# Reading a minibinder's interface with a sesame B3 domain

The starting design is an 85-residue minibinder whose two helices, joined by a loop, lie against a TF-B3 domain-containing protein from Sesamum.

Target sequence: MGMAARAESKAKGKGGRRRGRPKNTFSTIGAEFFKVFLPHLTSHHLMIPPDFVKKCHRIIKERVTLKDTNGKKWHVDVEKTAKGSVFLKNGWPSFVAHHCLTPGDFLLFHYDGNYSFIVKIFGTNGCKKEPPPPPTTHVKIEPEI

Starting design: SEEEEMEELEEEFEKIVEKAQTKLMKVFRKFMKKYRGDDYGSDSSSDDDSPSHSFPEKVKRKFRQYTKQLLKLDNKFKKLKKLLQ

The predicted pose of the binder on its target:
Amino acid sequence: MGMAARAESKAKGKGGRRRGRPKNTFSTIGAEFFKVFLPHLTSHHLMIPPDFVKKCHRIIKERVTLKDTNGKKWHVDVEKTAKGSVFLKNGWPSFVAHHCLTPGDFLLFHYDGNYSFIVKIFGTNGCKKEPPPPPTTHVKIEPEI
Amino acid sequence: SEEEEMEELEEEFEKIVEKAQTKLMKVFRKFMKKYRGDDYGSDSSSDDDSPSHSFPEKVKRKFRQYTKQLLKLDNKFKKLKKLLQ
């Protein structure tokens, strides 16, 4: 009998015709914000731009996932200060170290759903930087049985 | 307290940095839209293998100017942080 609870939030659906302007256009482009890597201000935590927080607070939870273009993921805690600033904190330094971010690198955060952001990294010359390969850690295990 | 002073210093620097980053993002977005043929979020990975798909010199100069300013601010933050500690 537990299914009835869901049905009530839809008591008043729109029966009218959809006059939708392209509603999915925003989803396809996604919400974005931009940061420059500054070693002393951003190595330990990264402030989410206040304008982004104001517009898009619904996609920012206590934890978000950052993904690089290889699909590797970092779970990063979000912390809000008493003054209302919002920071990426625990987990962010791991992202910094893995990508060997250098001063002036450009970081484009693109929301792709499920509280996740794809992060694209560009060097100061405007060229996209590739994530570094994983460390040499015995990834070839299966050759001998 | 010293921790409050550090937080206030950091927040002041973040405000200045945020304004500069917003300007830089506008330059970056305009260039990407115009240079890539008005492609909306679809950056096919490569039309060619040439790595020197460079920005126009005017755009590169603006990127360098803003980035240099931001790095100078970051260095000032580092120095002031040391004086507090």

Everything said here about structure and binding comes from computational prediction, not measurement.

The binder's first helix runs from the target's His45 and Lys83, past Lys35 and Val36, to a hydrophobic patch of Phe34, Phe106 and Phe122. On the second helix, Phe55 and Phe63 cover the region around that patch, while Asp74, Phe77 and Lys78 meet target His40. Each mutant is built on the best design so far, called the template, and compared with it.

## Around the target's His40 and Leu41

L71Y/D74S is predicted to diminish binding sharply. Binder Asp74 hydrogen-bonds to the backbone of target His40 and Leu41, and serine makes neither bond. Tyr71 keeps the leucine's contact with target Pro103 but loses Leu38, so either mutation could be responsible.

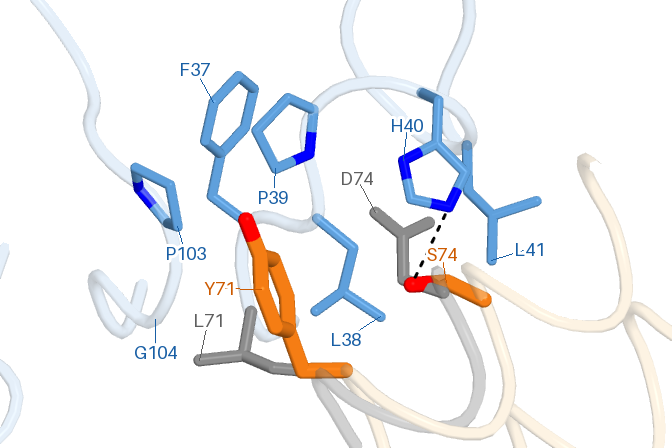
L71Y/D74S near target Leu38, His40, Leu41 and Pro103, with old side chains gray, new ones orange and target residues blue. Only one of the repeated predictions is pictured each time, with dashes for its possible hydrogen bonds; the text counts only contacts that most of the models share.

F55N/F77M is predicted to be harmful. Each mutation removes an aromatic ring: Asn55 gives up the packing on target Asn125 and Gly126, and Met77 retains target Leu41 but not His40.

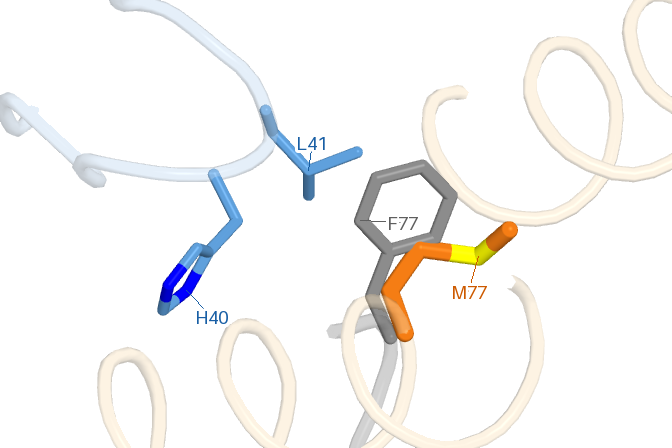
F77M beside target His40 and Leu41.

For F13Y/P51V/L70Y, the prediction is greatly diminished binding. Tyr13 still rests on target Leu41, and binder position 51 has no steady contact either way. Tyr70 spreads from target Val36 onto Leu38, while binder Gln21 loses its backbone hydrogen bond to Val36. The larger ring may crowd this stretch.

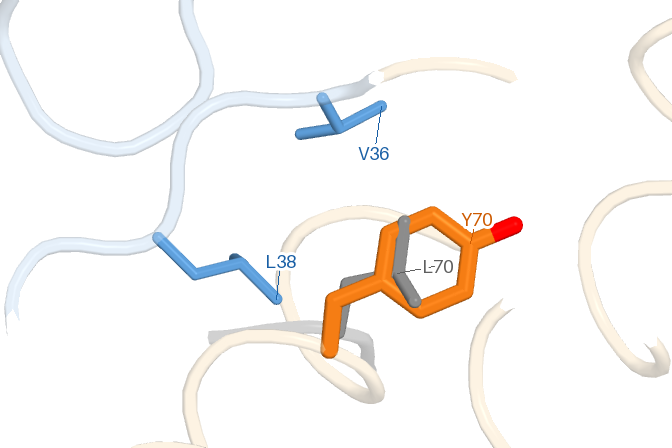
L70Y with target Val36 and Leu38.

E14W/D74H is predicted to be very harmful. Trp14 covers more surface, including target Thr42, Leu46 and Phe87, but cannot make the glutamate's salt bridge to Lys35. His74 loses the backbone bond to target Leu41, and the binder shifts. Broader contact need not mean a better fit.

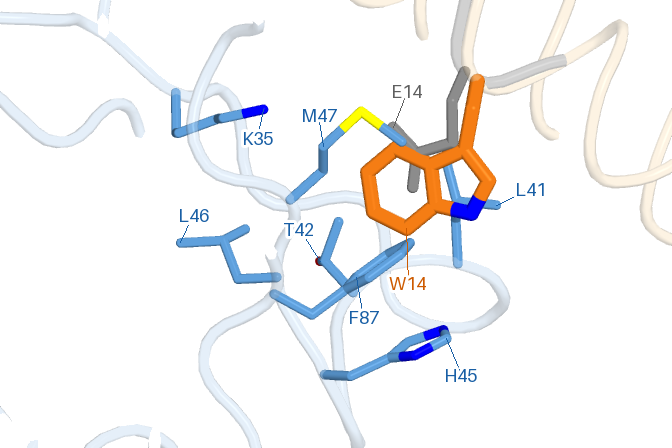
E14W among target Lys35, Leu41, Thr42, Leu46, Met47 and Phe87.

## The Lys35 strand and its flanks

Q21E/K60Q is predicted to boost binding and becomes the template. Glu21 preserves the hydrogen bond to the target's Val36 backbone and adds a salt bridge to Lys35, plausibly because it has glutamine's reach plus a negative charge. Gln60 also makes a new contact, with target Asn125, so both may contribute.

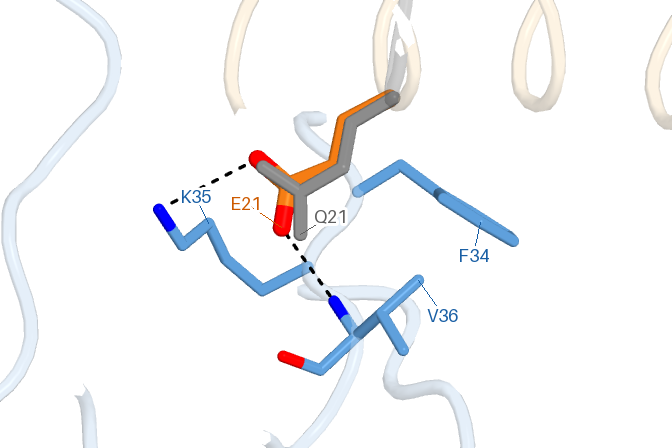
Q21E alongside target Phe34, Lys35 and Val36.

A large drop in binding is predicted for Q60D/D74E. Asp60 lets go of target Asn125. Glu74 keeps the aspartate's contacts, but the binder shifts, perhaps to accommodate the longer side chain, and its Glu10 loses a hydrogen bond to target His45.

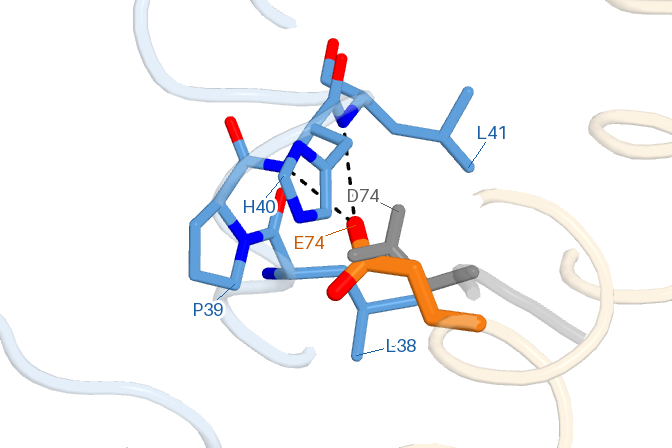
D74E next to target Leu38, Pro39, His40 and Leu41.

E11G/H53I is predicted to be harmless, with no clear gain, so the template stays. Gly11 loses hydrogen bonds to target Thr81 and Ser85, which appear dispensable. Binder His53 only grazes the target, and isoleucine finds no steady contact.

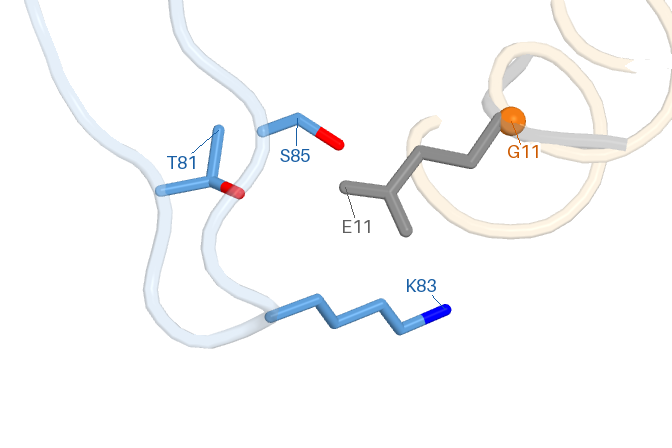
E11G near target Thr81, Lys83 and Ser85.

E21D/D74P is predicted to diminish binding severely. No reliable placement of the binder emerges, so new contacts cannot be read. Chemically, aspartate shortens the reach toward target Lys35, while proline removes the carboxylate that binds the target backbone and tends to disrupt helices.

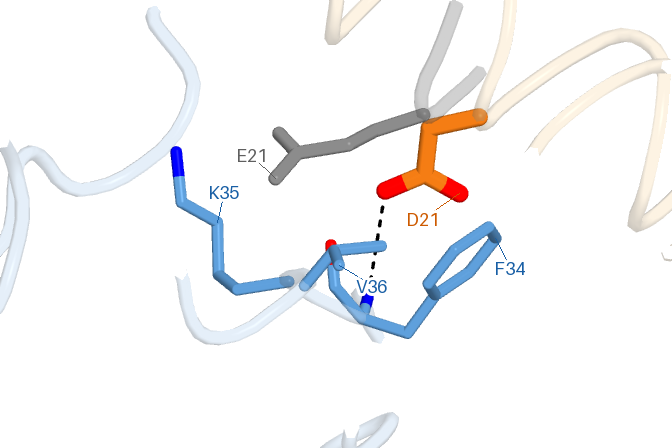
E21D with target Phe34, Lys35 and Val36.

E18R/M25Y is predicted to be helpful, and both mutations join the template. Tyr25 keeps methionine's packing on target Glu32 and Phe34, reaches Leu108 and hydrogen-bonds to Glu32. A ring with a hydroxyl seems suited to this partly polar border. Arg18 keeps target Pro50 but loses Pro49 and a bond to the Asp51 backbone; its contribution is not isolated.

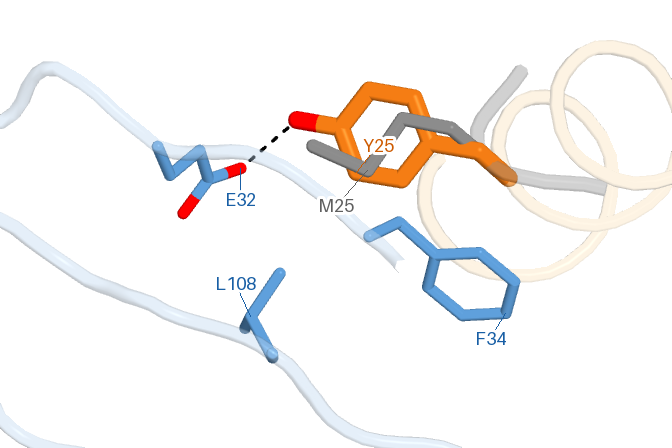
M25Y against target Glu32, Phe34 and Leu108.

Y35Q/P56I/F77Y is predicted to boost binding and is carried forward. Binder positions 35 and 56 have no steady target contact before or after, and Tyr77 packs on target His40 and Leu41 as phenylalanine does. These contacts do not explain the gain. Removing a helix proline might help indirectly, and binder Phe31 and Met32 now reach target Gly126 and Phe122, respectively.

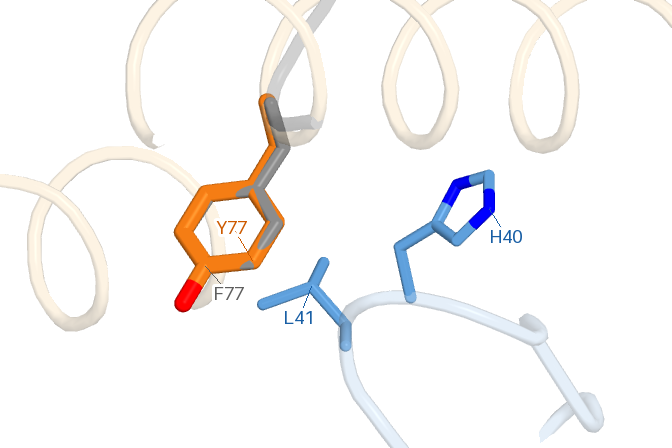
F77Y beside target His40 and Leu41.

The prediction for E21D/L24V is that it is strongly harmful. Asp21 loses both the salt bridge to target Lys35 and the bond to the Val36 backbone, suggesting that charge is of little use without reach. Val24 keeps target Phe106 but trades Phe34 for Val36.

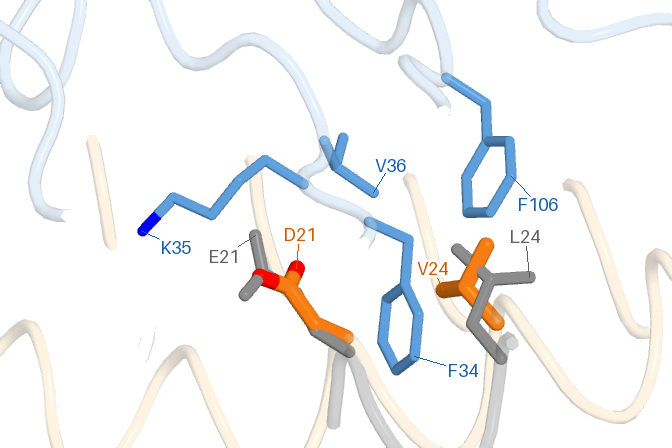
E21D/L24V near target Phe34, Lys35, Val36 and Phe106.

With E14F/E21L, predicted binding is much diminished. Both binder glutamates form salt bridges to target Lys35, and neither hydrophobic replacement can. Leu21 hardly reaches that lysine and loses the Val36 backbone bond, Phe14 rests only on target Leu41, and the binder shifts.

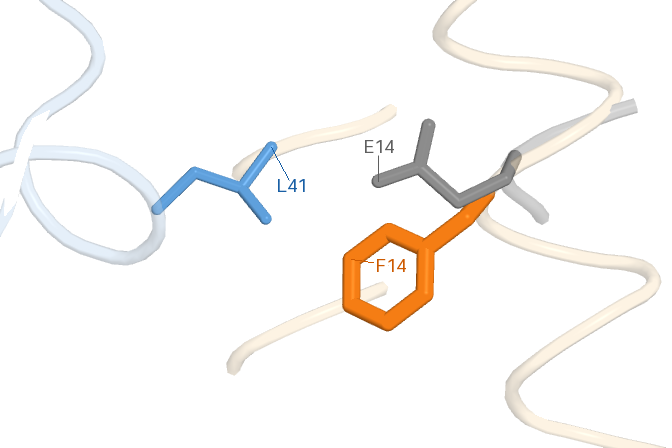
E14F near target Leu41, with the old binder superimposed on the new pose.

L24F/L70W/N75L is predicted to be harmful. Phe24 keeps target Phe106 but loses Phe34, and position 75 only brushes target His40 either way. Trp70 extends from target Val36 to Leu38, and binder Glu21 loses its salt bridge. As with Tyr70, a bulky ring coincides with a disturbance at position 21.

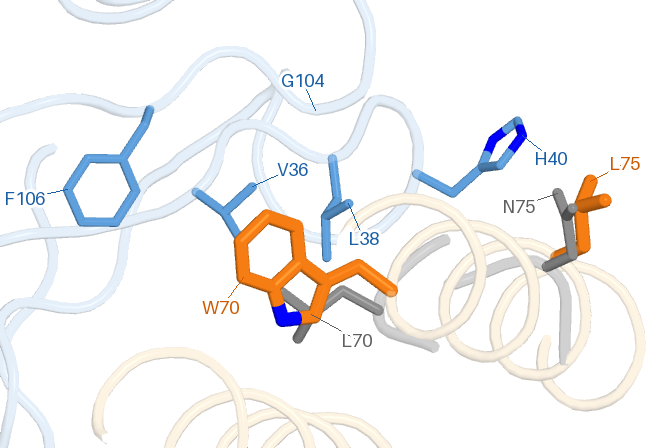
L70W/N75L near target Val36, Leu38 and His40.

## The His45 and Pro50 edge, and neighbouring His40

E7L/E10Y/R18A leaves predicted binding about unchanged and is not kept. Leu7 settles onto target Thr81. Tyr10 exchanges a hydrogen bond with target His45 for one with the Met47 backbone, and packs on Leu41, His45 and Met47. Ala18 nearly loses target Pro50. This edge may be tolerant, or gains and losses may cancel.

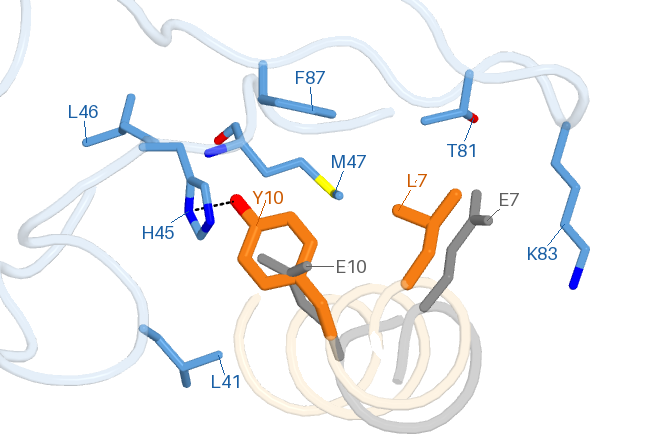
E7L/E10Y among target Leu41, His45, Met47 and Thr81.

R18K/D74M is predicted to be highly harmful. Lys18 swaps packing on target Pro50 for a salt bridge to Asp51. Met74 packs on target Leu38, Pro39 and His40 but cannot replace the aspartate's backbone bonds. Since position 18 tolerates several side chains, position 74 is the likelier cause.

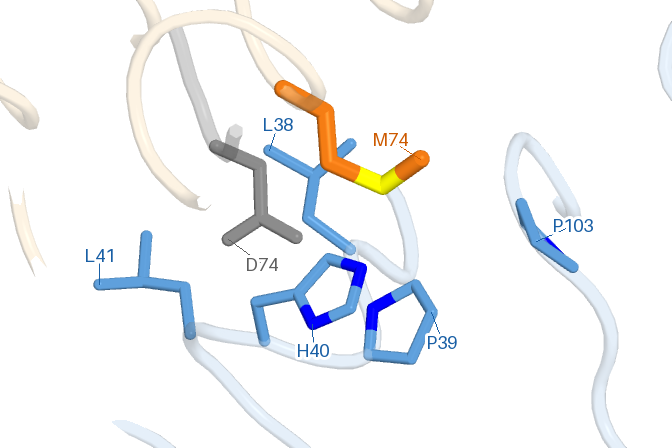
D74M against target Leu38, Pro39, His40 and Leu41.

E14A/K78Q is predicted to be harmless, and the template stands. Ala14 keeps target Met47 but loses Leu41 and the Lys35 salt bridge, while Gln78 packs on target His40 as lysine does. That bridge therefore looks expendable while binder Glu21 is present. Any harm from Trp14 or Phe14 more likely reflects bulk.

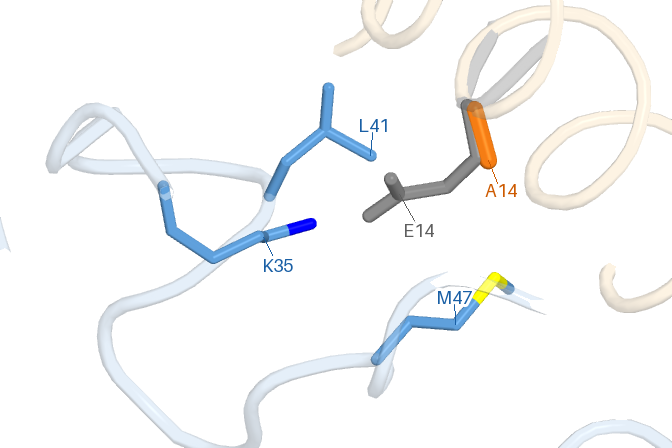
E14A near target Lys35, Leu41 and Met47.

## Around the target's Asn125 and Phe106

Q60R/Y77F makes no clear difference to predicted binding and is not adopted. Arg60 keeps glutamine's hydrogen bond to the target's Asn125 backbone and adds packing there. Phe77 holds target His40 and Leu41 as tyrosine does, suggesting that the hydroxyl matters little.

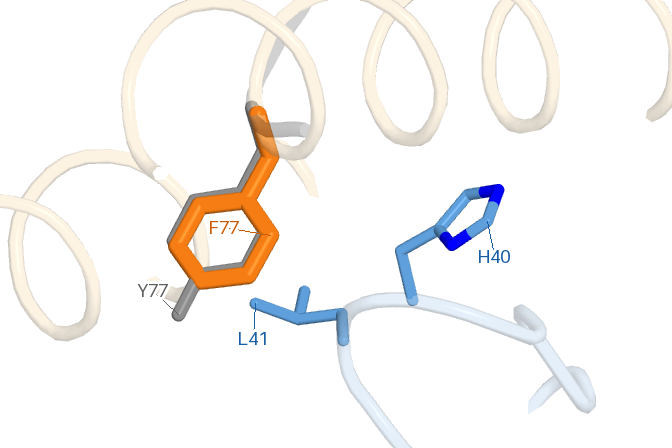
Y77F beside target His40 and Leu41.

Y25T/F63Y is predicted to diminish binding substantially. Thr25 touches target Phe34 and Phe106 but loses the hydrogen bond to Glu32. Binder Phe63 packs on target Phe106, Thr124, Asn125 and Gly126, whereas tyrosine keeps only Thr124, and binder Gln60 loses its backbone bond. The hydroxyl may not fit, although both mutations could matter.

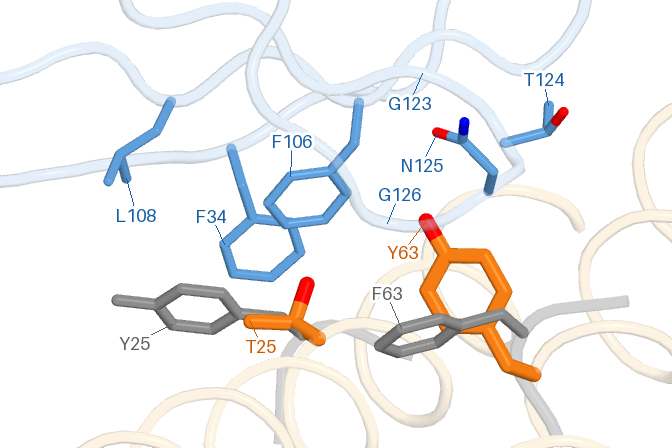
Y25T/F63Y among target Phe34, Phe106, Thr124, Asn125 and Gly126.

## The whole interface

The best design overall carries E18R/Q21E/M25Y/Y35Q/P56I/K60Q/F77Y. It is predicted to bind far better than the start, with a confidently modelled interface.

Final design: SEEEEMEELEEEFEKIVRKAETKLYKVFRKFMKKQRGDDYGSDSSSDDDSPSHSFIEKVQRKFRQYTKQLLKLDNKYKKLKKLLQ

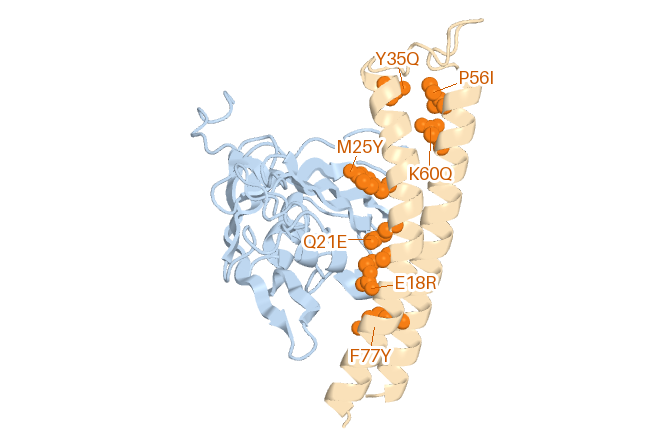
The final complex, with the target pale blue, the binder pale orange and side chains that differ from the start as orange spheres.

The predictions favor two polar anchors on the binder, although each is only ever changed alongside other positions. Glu21 reaches both target Lys35 and the Val36 backbone, where aspartate and leucine fall short. Asp74 binds the backbone of target His40 and Leu41, and every mutant that replaces it, even with glutamate, is predicted to bind far worse.

Around these anchors, the predictions favor well-fitted packing: binder Leu24, Phe28 and Phe63 on the target's aromatic patch, Tyr25 at its border with Glu32, and Leu70 on target Val36. Binder position 77 suits phenylalanine or tyrosine against target His40 and Leu41, and position 60 suits glutamine or arginine, long enough to bond to the target's Asn125 backbone. Binder positions 7, 10, 11, 18 and 78 appear more forgiving.

The changes to avoid, as far as these combined mutations show, are large rings at binder positions 14 and 70, a hydroxyl on Phe63, shrinking Tyr25, and trading either anchor's hydrogen bonds for hydrophobic contact.